# Mutating a nanobody against a MazF family protein

The target is a MazF family protein from a toxin-antitoxin system of Limosilactobacillus, and the sequence used may be one domain of it.

Target sequence: MRTNQIYTAYVSWGLDGKRRPVLIVEDKNKNVFCYRITSKYKNKSERIKKNYFPLMDWKIEGLDKQSYIDVGDIIKLSKEHVSFRLVGELSIRDIEALVEFIRNRYEI

Starting nanobody: EVQLVESGGGLVQPGGSLRLSCAASGFTDFSKQQIGWVRRAPGKGEELVAYIDLFDDSTDYADSVKGRFTISADISKNTAYLQMNSLRVEDTAVYYCAKLRPGHPDDYDHWGQGTLVTVSS

Structure prediction before any mutation:
């Protein structure tokens, strides 16, 4: 997996399981480090929303609706327990905007 | 520190209803967590019966409780709920609220003390 690709991660808790979109940060050994992606923005606090980057090109990036990258946390997923499926990658303009978004959080 | 406190258990007849509560504290970001209800009956292992992923508002249920149990949450109160309807004798167990880890299906991060649900005539 390469940085800035979008995958769905499949996790089963002993139930039916769910596929969830993630942005790849680093693929290293047995683990993948990623940001979580969600369309569920409205019900979050303003402090949490400050870390939600709105994707501009979500449609061509392989997502079904307006989606946000939560840059507030990097999560670690085990390749042993999690199934990954490629759905797209960030556009150049979203990559550039994301970098600026992360940088600007420390200057306000 | 993270704490989870269950309440709402008790004695109920078959076909009855109970609502369990899980009060959470110590989370910086409760609205990004995955919360599950796990039950344990004597002589049996653990069964995850329901979970809610507050990050994406998804829920899922064990086949044994689908259509009867509903998991929900009130983020303003840092509380998750399990509405249990049409209860059966086999639902008798200690019910625990647990924080799940993303991508680690066999590994629960924190547990409450549990609340006993007894379904008996």
């Amino acid at each position: 997996m390469r940085t800035n690709q979008i995958y769905t991660a499949y996790v089963s808790w002993g139930l039916d399981g769910k596929r969830r979109p993630v942005l790849i940060v680093e693929d290293k050994n047995k683990n993948v480090f990623c940001y979580r992606i969600t369309s569920k923005y409205k019900n979050k606090s303003e402090r949490i929303k400050k870390n939600y980057f709105p994707l501009m090109d979500w449609k061509i990036e392989g997502l079904d609706k307006q989606s946000y990258i939560d840059v507030g946390d990097i999560i670690k997923l085990s390749k042993e327990h999690v199934s990954f499926r490629l759905v797209g990658e960030l556009s150049i303009r979203d990559i550039e905007a994301l970098v600026e978004f992360i940088r600007n959080r420390y200057e306000i | 520190e993270v704490q989870l406190v269950e309440s709402g258990g008790g004695l109920v007849q078959p076909g009855g209803s109970l609502r369990l509560s899980c009060a959470a504290s110590g989370f910086t970001d409760f609205s990004k967590q995955q919360i599950g209800w796990v039950r344990r009956a004597p002589g049996k292992g653990e069964e995850l019966v329901a979970y809610i992923d507050l990050f994406d508002d998804s829920t899922d249920y064990a086949d044994s409780v689908k259509g009867r149990f509903t998991i929900s949450a009130d983020i303003s109160k840092n509380t998750a709920y399990l509405q249990m309807n049409s209860l059966r004798v086999e639902d008798t167990a200690v019910y625990y609220c647990a924080k799940l880890r993303p991508g680690h299906p066999d590994d629960y991060d924190h547990w409450g003390q549990g609340t006993l649900v007894t379904v008996s005539s």

The site spans target strands carrying Arg20, Arg36 and Leu77, loops carrying Trp13 and Lys44, and a helical stretch with Arg47 and Ile48. Residues are numbered sequentially along each chain, not by an antibody scheme. All structures and outcomes here are computed, and none is confirmed by experiment.

## Ser31 to Glu and His104 to Phe

The binder's Ser31, in CDR1, grazes target Lys44 and Ile48, while His104, in CDR3, brushes target Trp13 and Lys76. With both mutated, the modelled interaction gets stronger, and this design becomes the current lead. Glu31 hydrogen-bonds to the side chain and backbone of target Ser45 and rests against Ile48. Phe104 lies on target Lys76 and Ser78. Either set of contacts could explain the gain.

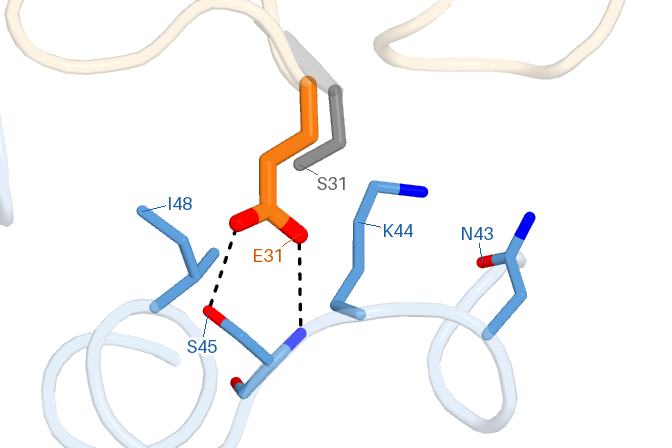
Ser31 to Glu, with the old side chain gray, the new one orange, and target Asn43, Lys44, Ser45 and Ile48 blue. In every panel, a dashed line is a polar contact in that particular model; the text goes by what most predictions agree on, which may be fewer bonds.

## Asp57 to Gly

Asp57, in CDR2, sits against target Lys40 and hydrogen-bonds to Asn43. The glycine design is expected to be a weaker binder and is dropped. Gly57 makes no lasting contact, which suggests that a side chain is useful beside this lysine-rich target loop.

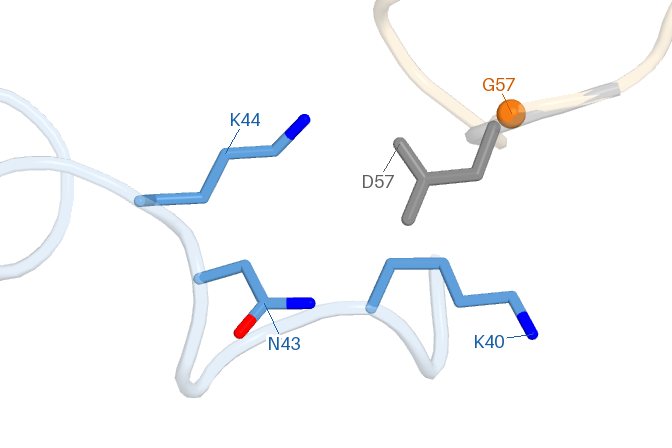
Asp57 to Gly beside target Lys40, Asn43 and Lys44.

## Arg101 to Tyr

Arg101, in CDR3, hydrogen-bonds through its backbone to target Trp13. Tyrosine weakens the modelled interaction, so arginine stays. The backbone bond survives, while binder Asp56 loses a salt bridge to target Lys18. The local contacts do not explain the result.

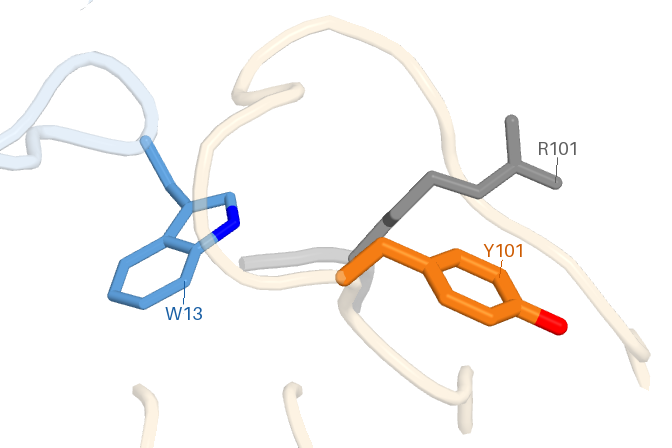
Arg101 to Tyr near target Trp13.

## Asp53 to Gln

Asp53, in CDR2, forms a salt bridge with target Arg20. With glutamine, the modelled interaction gets much weaker, and the mutation is discarded. The nanobody can no longer be placed reliably. A neutral, longer side chain probably cannot reproduce the pairing with arginine.

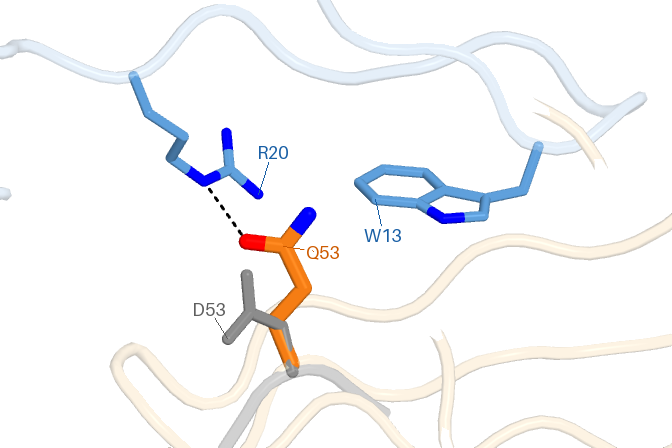
Asp53 to Gln with target Trp13 and Arg20.

## Lys32 to Asn and Gln34 to Val

In CDR1, Lys32 forms salt bridges with target Asp70 and Asp73, touches Ile48 and lies near the like-charged Arg36. Binder Gln34 rests on target Trp13. This design is expected to be a weaker binder than the current lead and is set aside. Asn32 hydrogen-bonds to target Tyr52 and, through its backbone, to Arg36, while Val34 still meets the tryptophan. The lost salt bridges are a plausible cause, though neither mutation is tested alone.

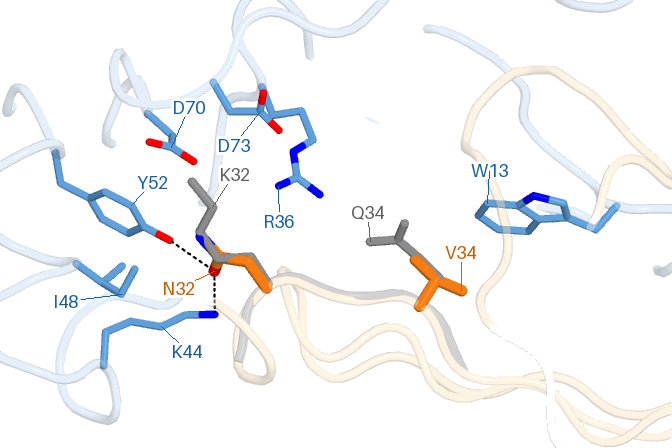
Lys32 to Asn and Gln34 to Val among target Trp13, Arg36, Tyr52, Asp70 and Asp73.

## Gln34 to Met

Gln34, against target Trp13, now changes alone. The modelled interaction gets stronger, and Met34 joins the current lead. It touches the same ring, where a flexible nonpolar chain probably fits better than an amide. Elsewhere, binder Asp60 and Pro105 gain contacts with target Asp16 and Val11, respectively, while the Asp56 bridge to target Lys18 and the Arg101 bond to target Trp13 disappear.

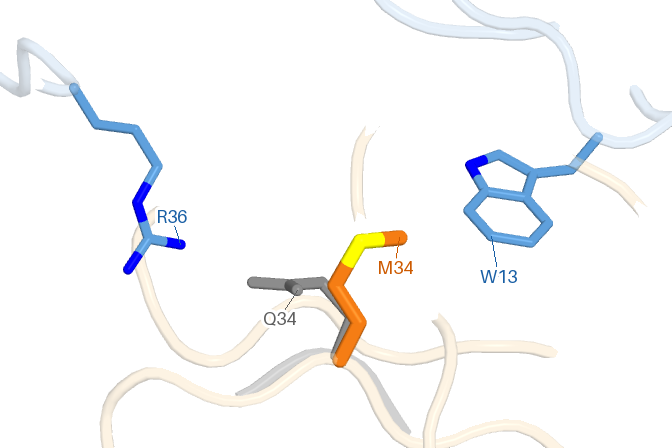
Gln34 to Met beside target Trp13 and Arg36.

## Asp29 to Ile and Asp57 to Glu

Asp29, in CDR1, pairs with target Arg47 and lies near the like-charged Asp73. In the current lead, Asp57 only skims target Lys40, Asn43 and Lys44. The double mutant is expected to be a much weaker binder and is not kept. It has no dependable pose. Losing the arginine salt bridge may be responsible, but this design cannot separate the mutations.

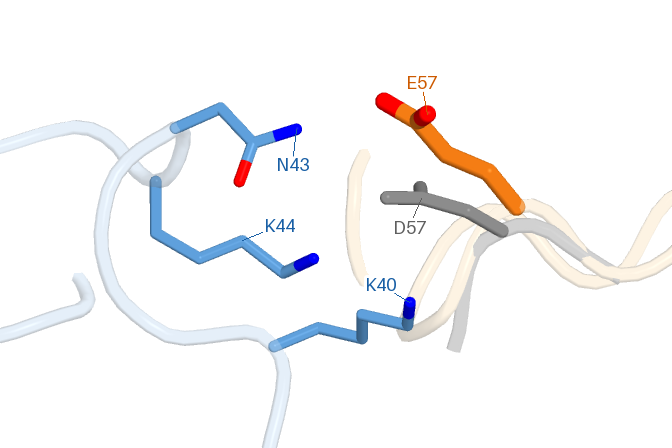
Asp57 to Glu, laid onto the earlier design's pose, with target Lys40, Asn43 and Lys44.

## Lys32 to Met and Phe55 to Asn

Lys32 bridges target Asp70 and Asp73. Phe55, in CDR2, nestles against target Arg36, Ile37, Thr38 and Asp70, with a backbone hydrogen bond to Lys44. Replacing both makes the modelled interaction far weaker, so the current lead stands. No convincing arrangement emerges. Removing the charge, the ring or both could account for this.

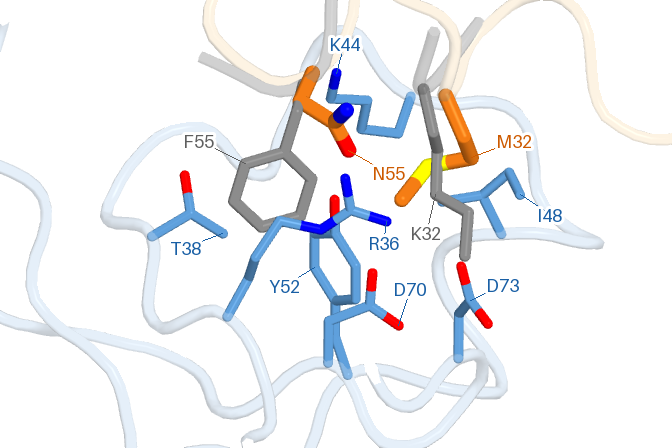
Lys32 to Met and Phe55 to Asn near target Arg36, Thr38, Asp70 and Asp73.

## Glu31 to Ser

Glu31 hydrogen-bonds to target Ser45 and leans on Ile48, and this mutation restores the starting residue. The modelled interaction gets much weaker, and glutamate is retained. The pose becomes uncertain, probably because serine is too short to make the same bonds. This supports a role for Glu31 itself, while the separate value of Phe104 remains unknown.

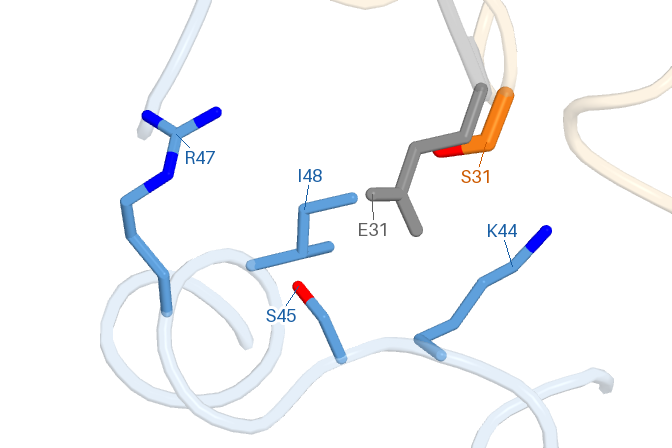
Glu31 to Ser with target Lys44, Ser45, Arg47 and Ile48.

## Asp57 to Glu

Asp57 makes only glancing contact with target Lys40, Asn43 and Lys44. With glutamate alone, the design is expected to be a stronger binder and becomes the current lead. Glu57 lies against target Lys40 and forms a salt bridge with Lys44, so the extra methylene seems to supply useful reach. Binder Asp56 regains its bridge to target Lys18, while binder Ser58 loses a hydrogen bond to target Arg20. Asp29 to Ile now looks like the damaging half of the earlier pair.

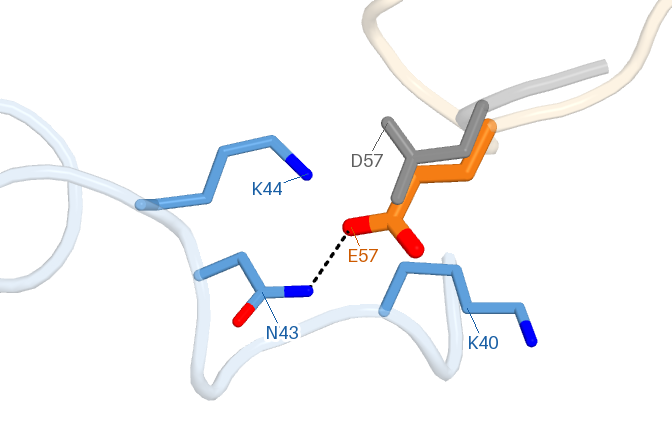
Asp57 to Glu beside target Lys40, Asn43 and Lys44.

## Asp107 to Glu

Asp107, in CDR3, has no consistent contact with the target. The modelled interaction is essentially unchanged, and aspartate stays. Glu107 just brushes target Trp13, probably too lightly to matter.

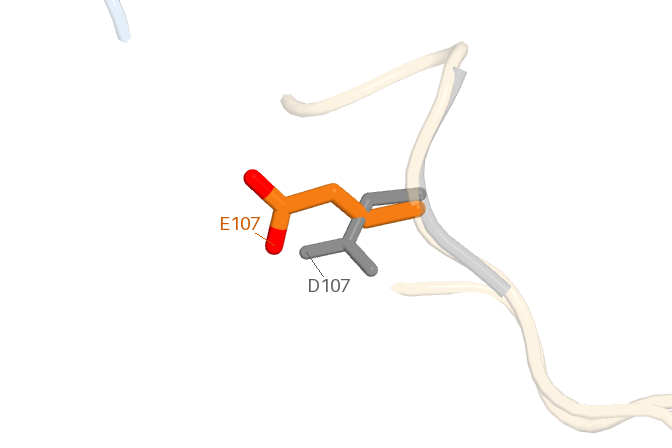
Asp107 to Glu, with no target residue close enough to draw.

## Tyr51 to Phe

Tyr51, in CDR2, lies against target Trp13 and Leu15 and hydrogen-bonds to Arg20. Without its hydroxyl, the modelled interaction gets weaker, so tyrosine is kept. Phe51 preserves the ring contacts but loses the arginine bond, the likely cost. Binder Asp56 also loses its bridge to target Lys18, which instead bonds to the backbone of binder Thr59.

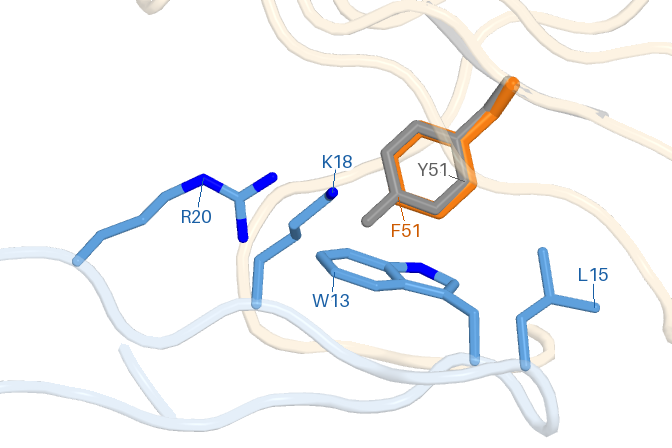
Tyr51 to Phe among target Trp13, Leu15, Lys18 and Arg20.

## Glu31 to Phe and Phe55 to Tyr

Glu31 engages target Ser45 and Ile48, while Phe55 covers target Arg36, Ile37, Thr38 and Asp70. This design is expected to be a far weaker binder and is abandoned. Its position on the target is unresolved. Phenylalanine cannot make glutamate's side-chain hydrogen bonds, and a hydroxyl might crowd position 55, but their separate effects are unknown.

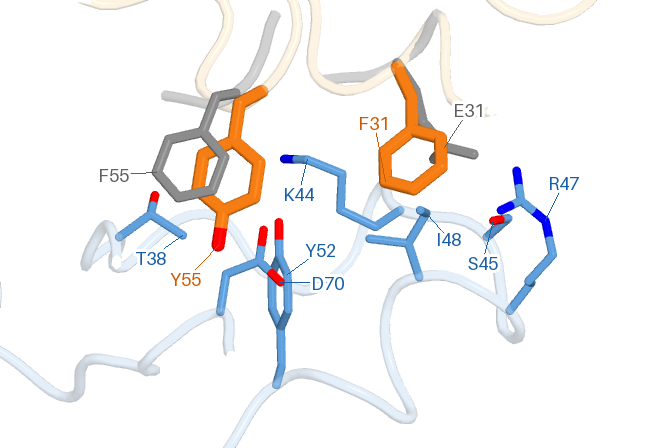
Glu31 to Phe and Phe55 to Tyr, laid onto the earlier design's pose, near target Thr38, Ser45, Ile48 and Asp70.

## Phe55 to Ile

Phe55, on that same patch around target Arg36, now changes alone. The modelled interaction gets much weaker, and phenylalanine remains. Ile55 touches target Arg36 and Thr38 and makes backbone hydrogen bonds to Thr38 and Lys44, but no longer covers Ile37 or Asp70. Other contacts shift: binder Asp53 gains a bridge to target Arg36, while binder Asp29 loses target Arg47 and Ile48. The patch appears to need the phenyl ring's shape as well as its nonpolar character.

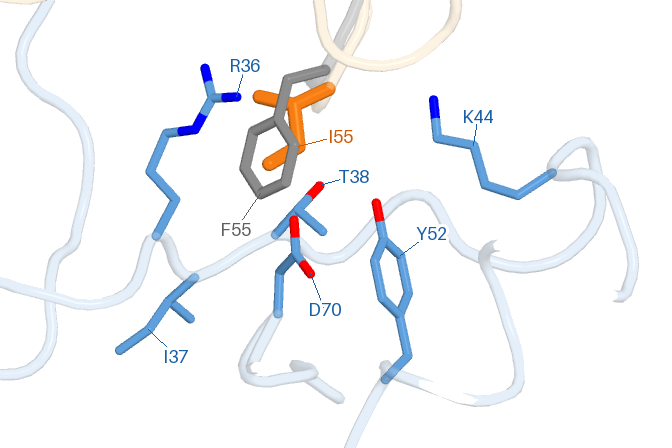
Phe55 to Ile with target Arg36, Ile37, Thr38, Lys44 and Asp70.

## Pro102 to Met

Pro102, in CDR3, lightly touches target Trp13, Arg36, Lys76 and Leu77. Methionine strengthens the modelled interaction and enters the current lead. Met102 settles against target Trp13, Arg20 and Leu77. The backbones of binder Gly103 and Pro105 also gain hydrogen bonds, to target Ser78 and Trp13 respectively. The longer side chain probably fills spare room, and removing proline may let the loop adjust.

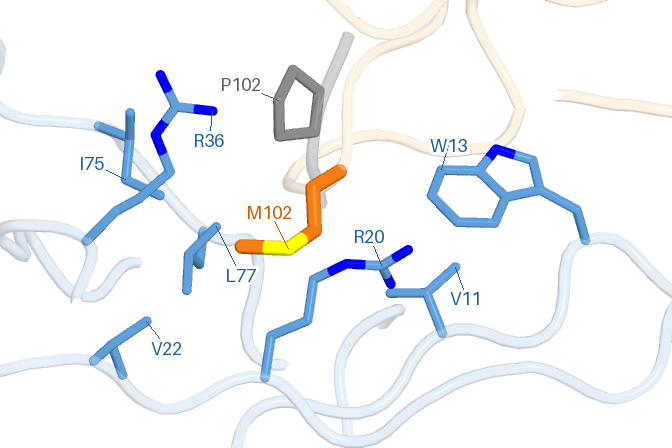
Pro102 to Met among target Trp13, Arg20, Arg36 and Leu77.

## Leu100 to Trp and Gly103 to Thr

In CDR3, Leu100 rests on target Trp13, and Gly103 bonds backbone to backbone with target Ser78. Together the mutations give a much weaker modelled interaction, and neither is carried forward. Both contacts persist, but binder Tyr51 loses its bond to target Arg20, and binder Asp60 loses packing with target Asp16 and a bond to Gly17. The added bulk may displace CDR2.

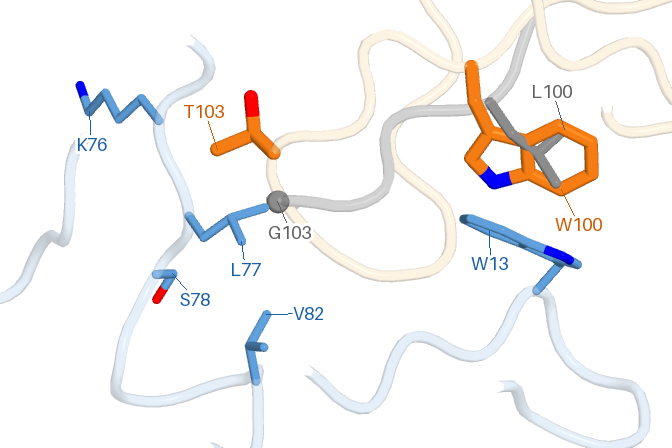
Leu100 to Trp and Gly103 to Thr near target Trp13, Leu77 and Ser78.

## Asp53 to Glu

Asp53 pairs with target Arg20, and glutamate offers the same charge on a longer chain. The design is expected to be a much weaker binder, so aspartate stays. No reliable pose is found. Since glutamine fares similarly, this salt bridge probably depends on aspartate's short reach.

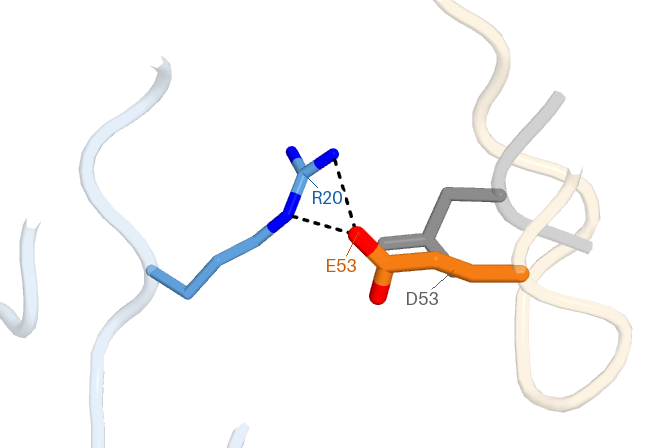
Asp53 to Glu beside target Arg20.

## Gly103 to Thr

Gly103, bonded to the backbone of target Ser78, now changes alone. The modelled interaction gets weaker, and glycine is retained. Thr103 touches target Leu77 but loses the backbone bond. Binder Phe104 comes away from target Lys76 and Ser78, and binder Pro105 from target His81, suggesting that a branched side chain distorts the loop. The larger loss in the double mutant implies that Trp100 adds its own penalty.

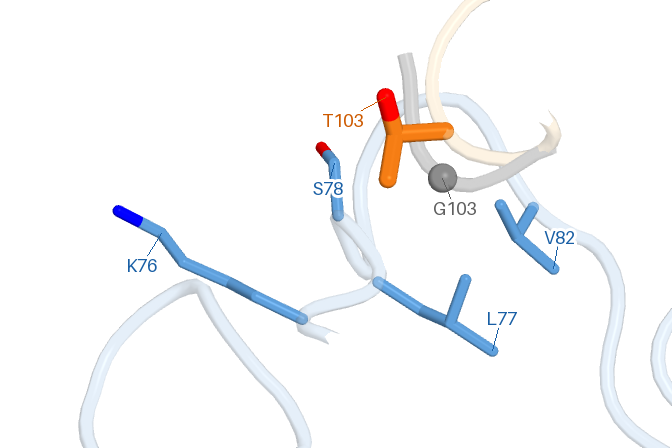
Gly103 to Thr with target Lys76, Leu77, Ser78 and Val82.

## Asp106 to Thr

Asp106, in CDR3, only grazes target His81. The modelled interaction stays about level, and the current lead is kept. Thr106 makes equally faint contact, so this side chain probably contributes little. Binder Pro105 loses its backbone bond to target Trp13 without evident cost.

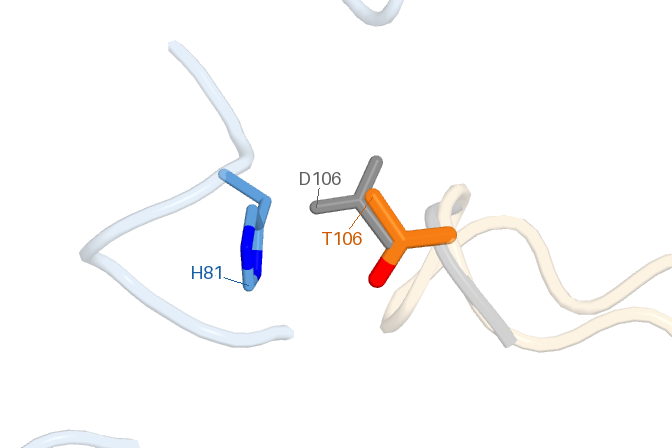
Asp106 to Thr near target His81.

## The final design

The best design carries Ser31 to Glu, Gln34 to Met, Asp57 to Glu, Pro102 to Met and His104 to Phe. It is expected to be a much stronger binder than the starting nanobody, and its interface is predicted with confidence.

Final sequence: EVQLVESGGGLVQPGGSLRLSCAASGFTDFEKQMIGWVRRAPGKGEELVAYIDLFDESTDYADSVKGRFTISADISKNTAYLQMNSLRVEDTAVYYCAKLRMGFPDDYDHWGQGTLVTVSS

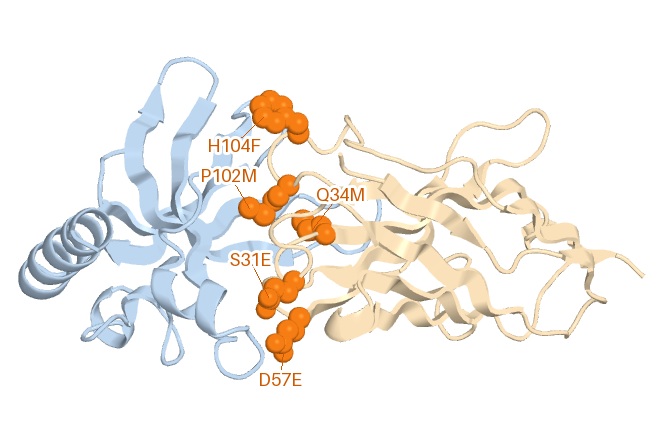
The whole final complex, with the target pale blue, the binder pale orange and the side chains that differ from the start as orange spheres.

## What this target wants from a binder

The predictions favor acidic side chains of the right length: a short Asp53 for target Arg20, a longer Glu57 for target Lys44, and Glu31 for hydrogen bonds to target Ser45. They also support keeping Asp29 opposite target Arg47 and Lys32 opposite target Asp70 and Asp73, though that evidence comes from paired mutations.

For packing, they favor Phe55 on the patch around target Arg36, and Met34, Tyr51, Leu100 and Met102 around target Trp13, with the tyrosine hydroxyl reaching target Arg20. Gly103 appears to let CDR3 lie along the target strand at Ser78, where binder Phe104 also rests.

The changes to avoid, as modelled, are lengthening binder position 53, shortening 31 or 57, removing the ring at 55 or the hydroxyl at 51, placing tyrosine at 101, and adding bulk at 103 or, probably, 100. The mutations tried at the peripheral positions 106 and 107 make little predicted difference.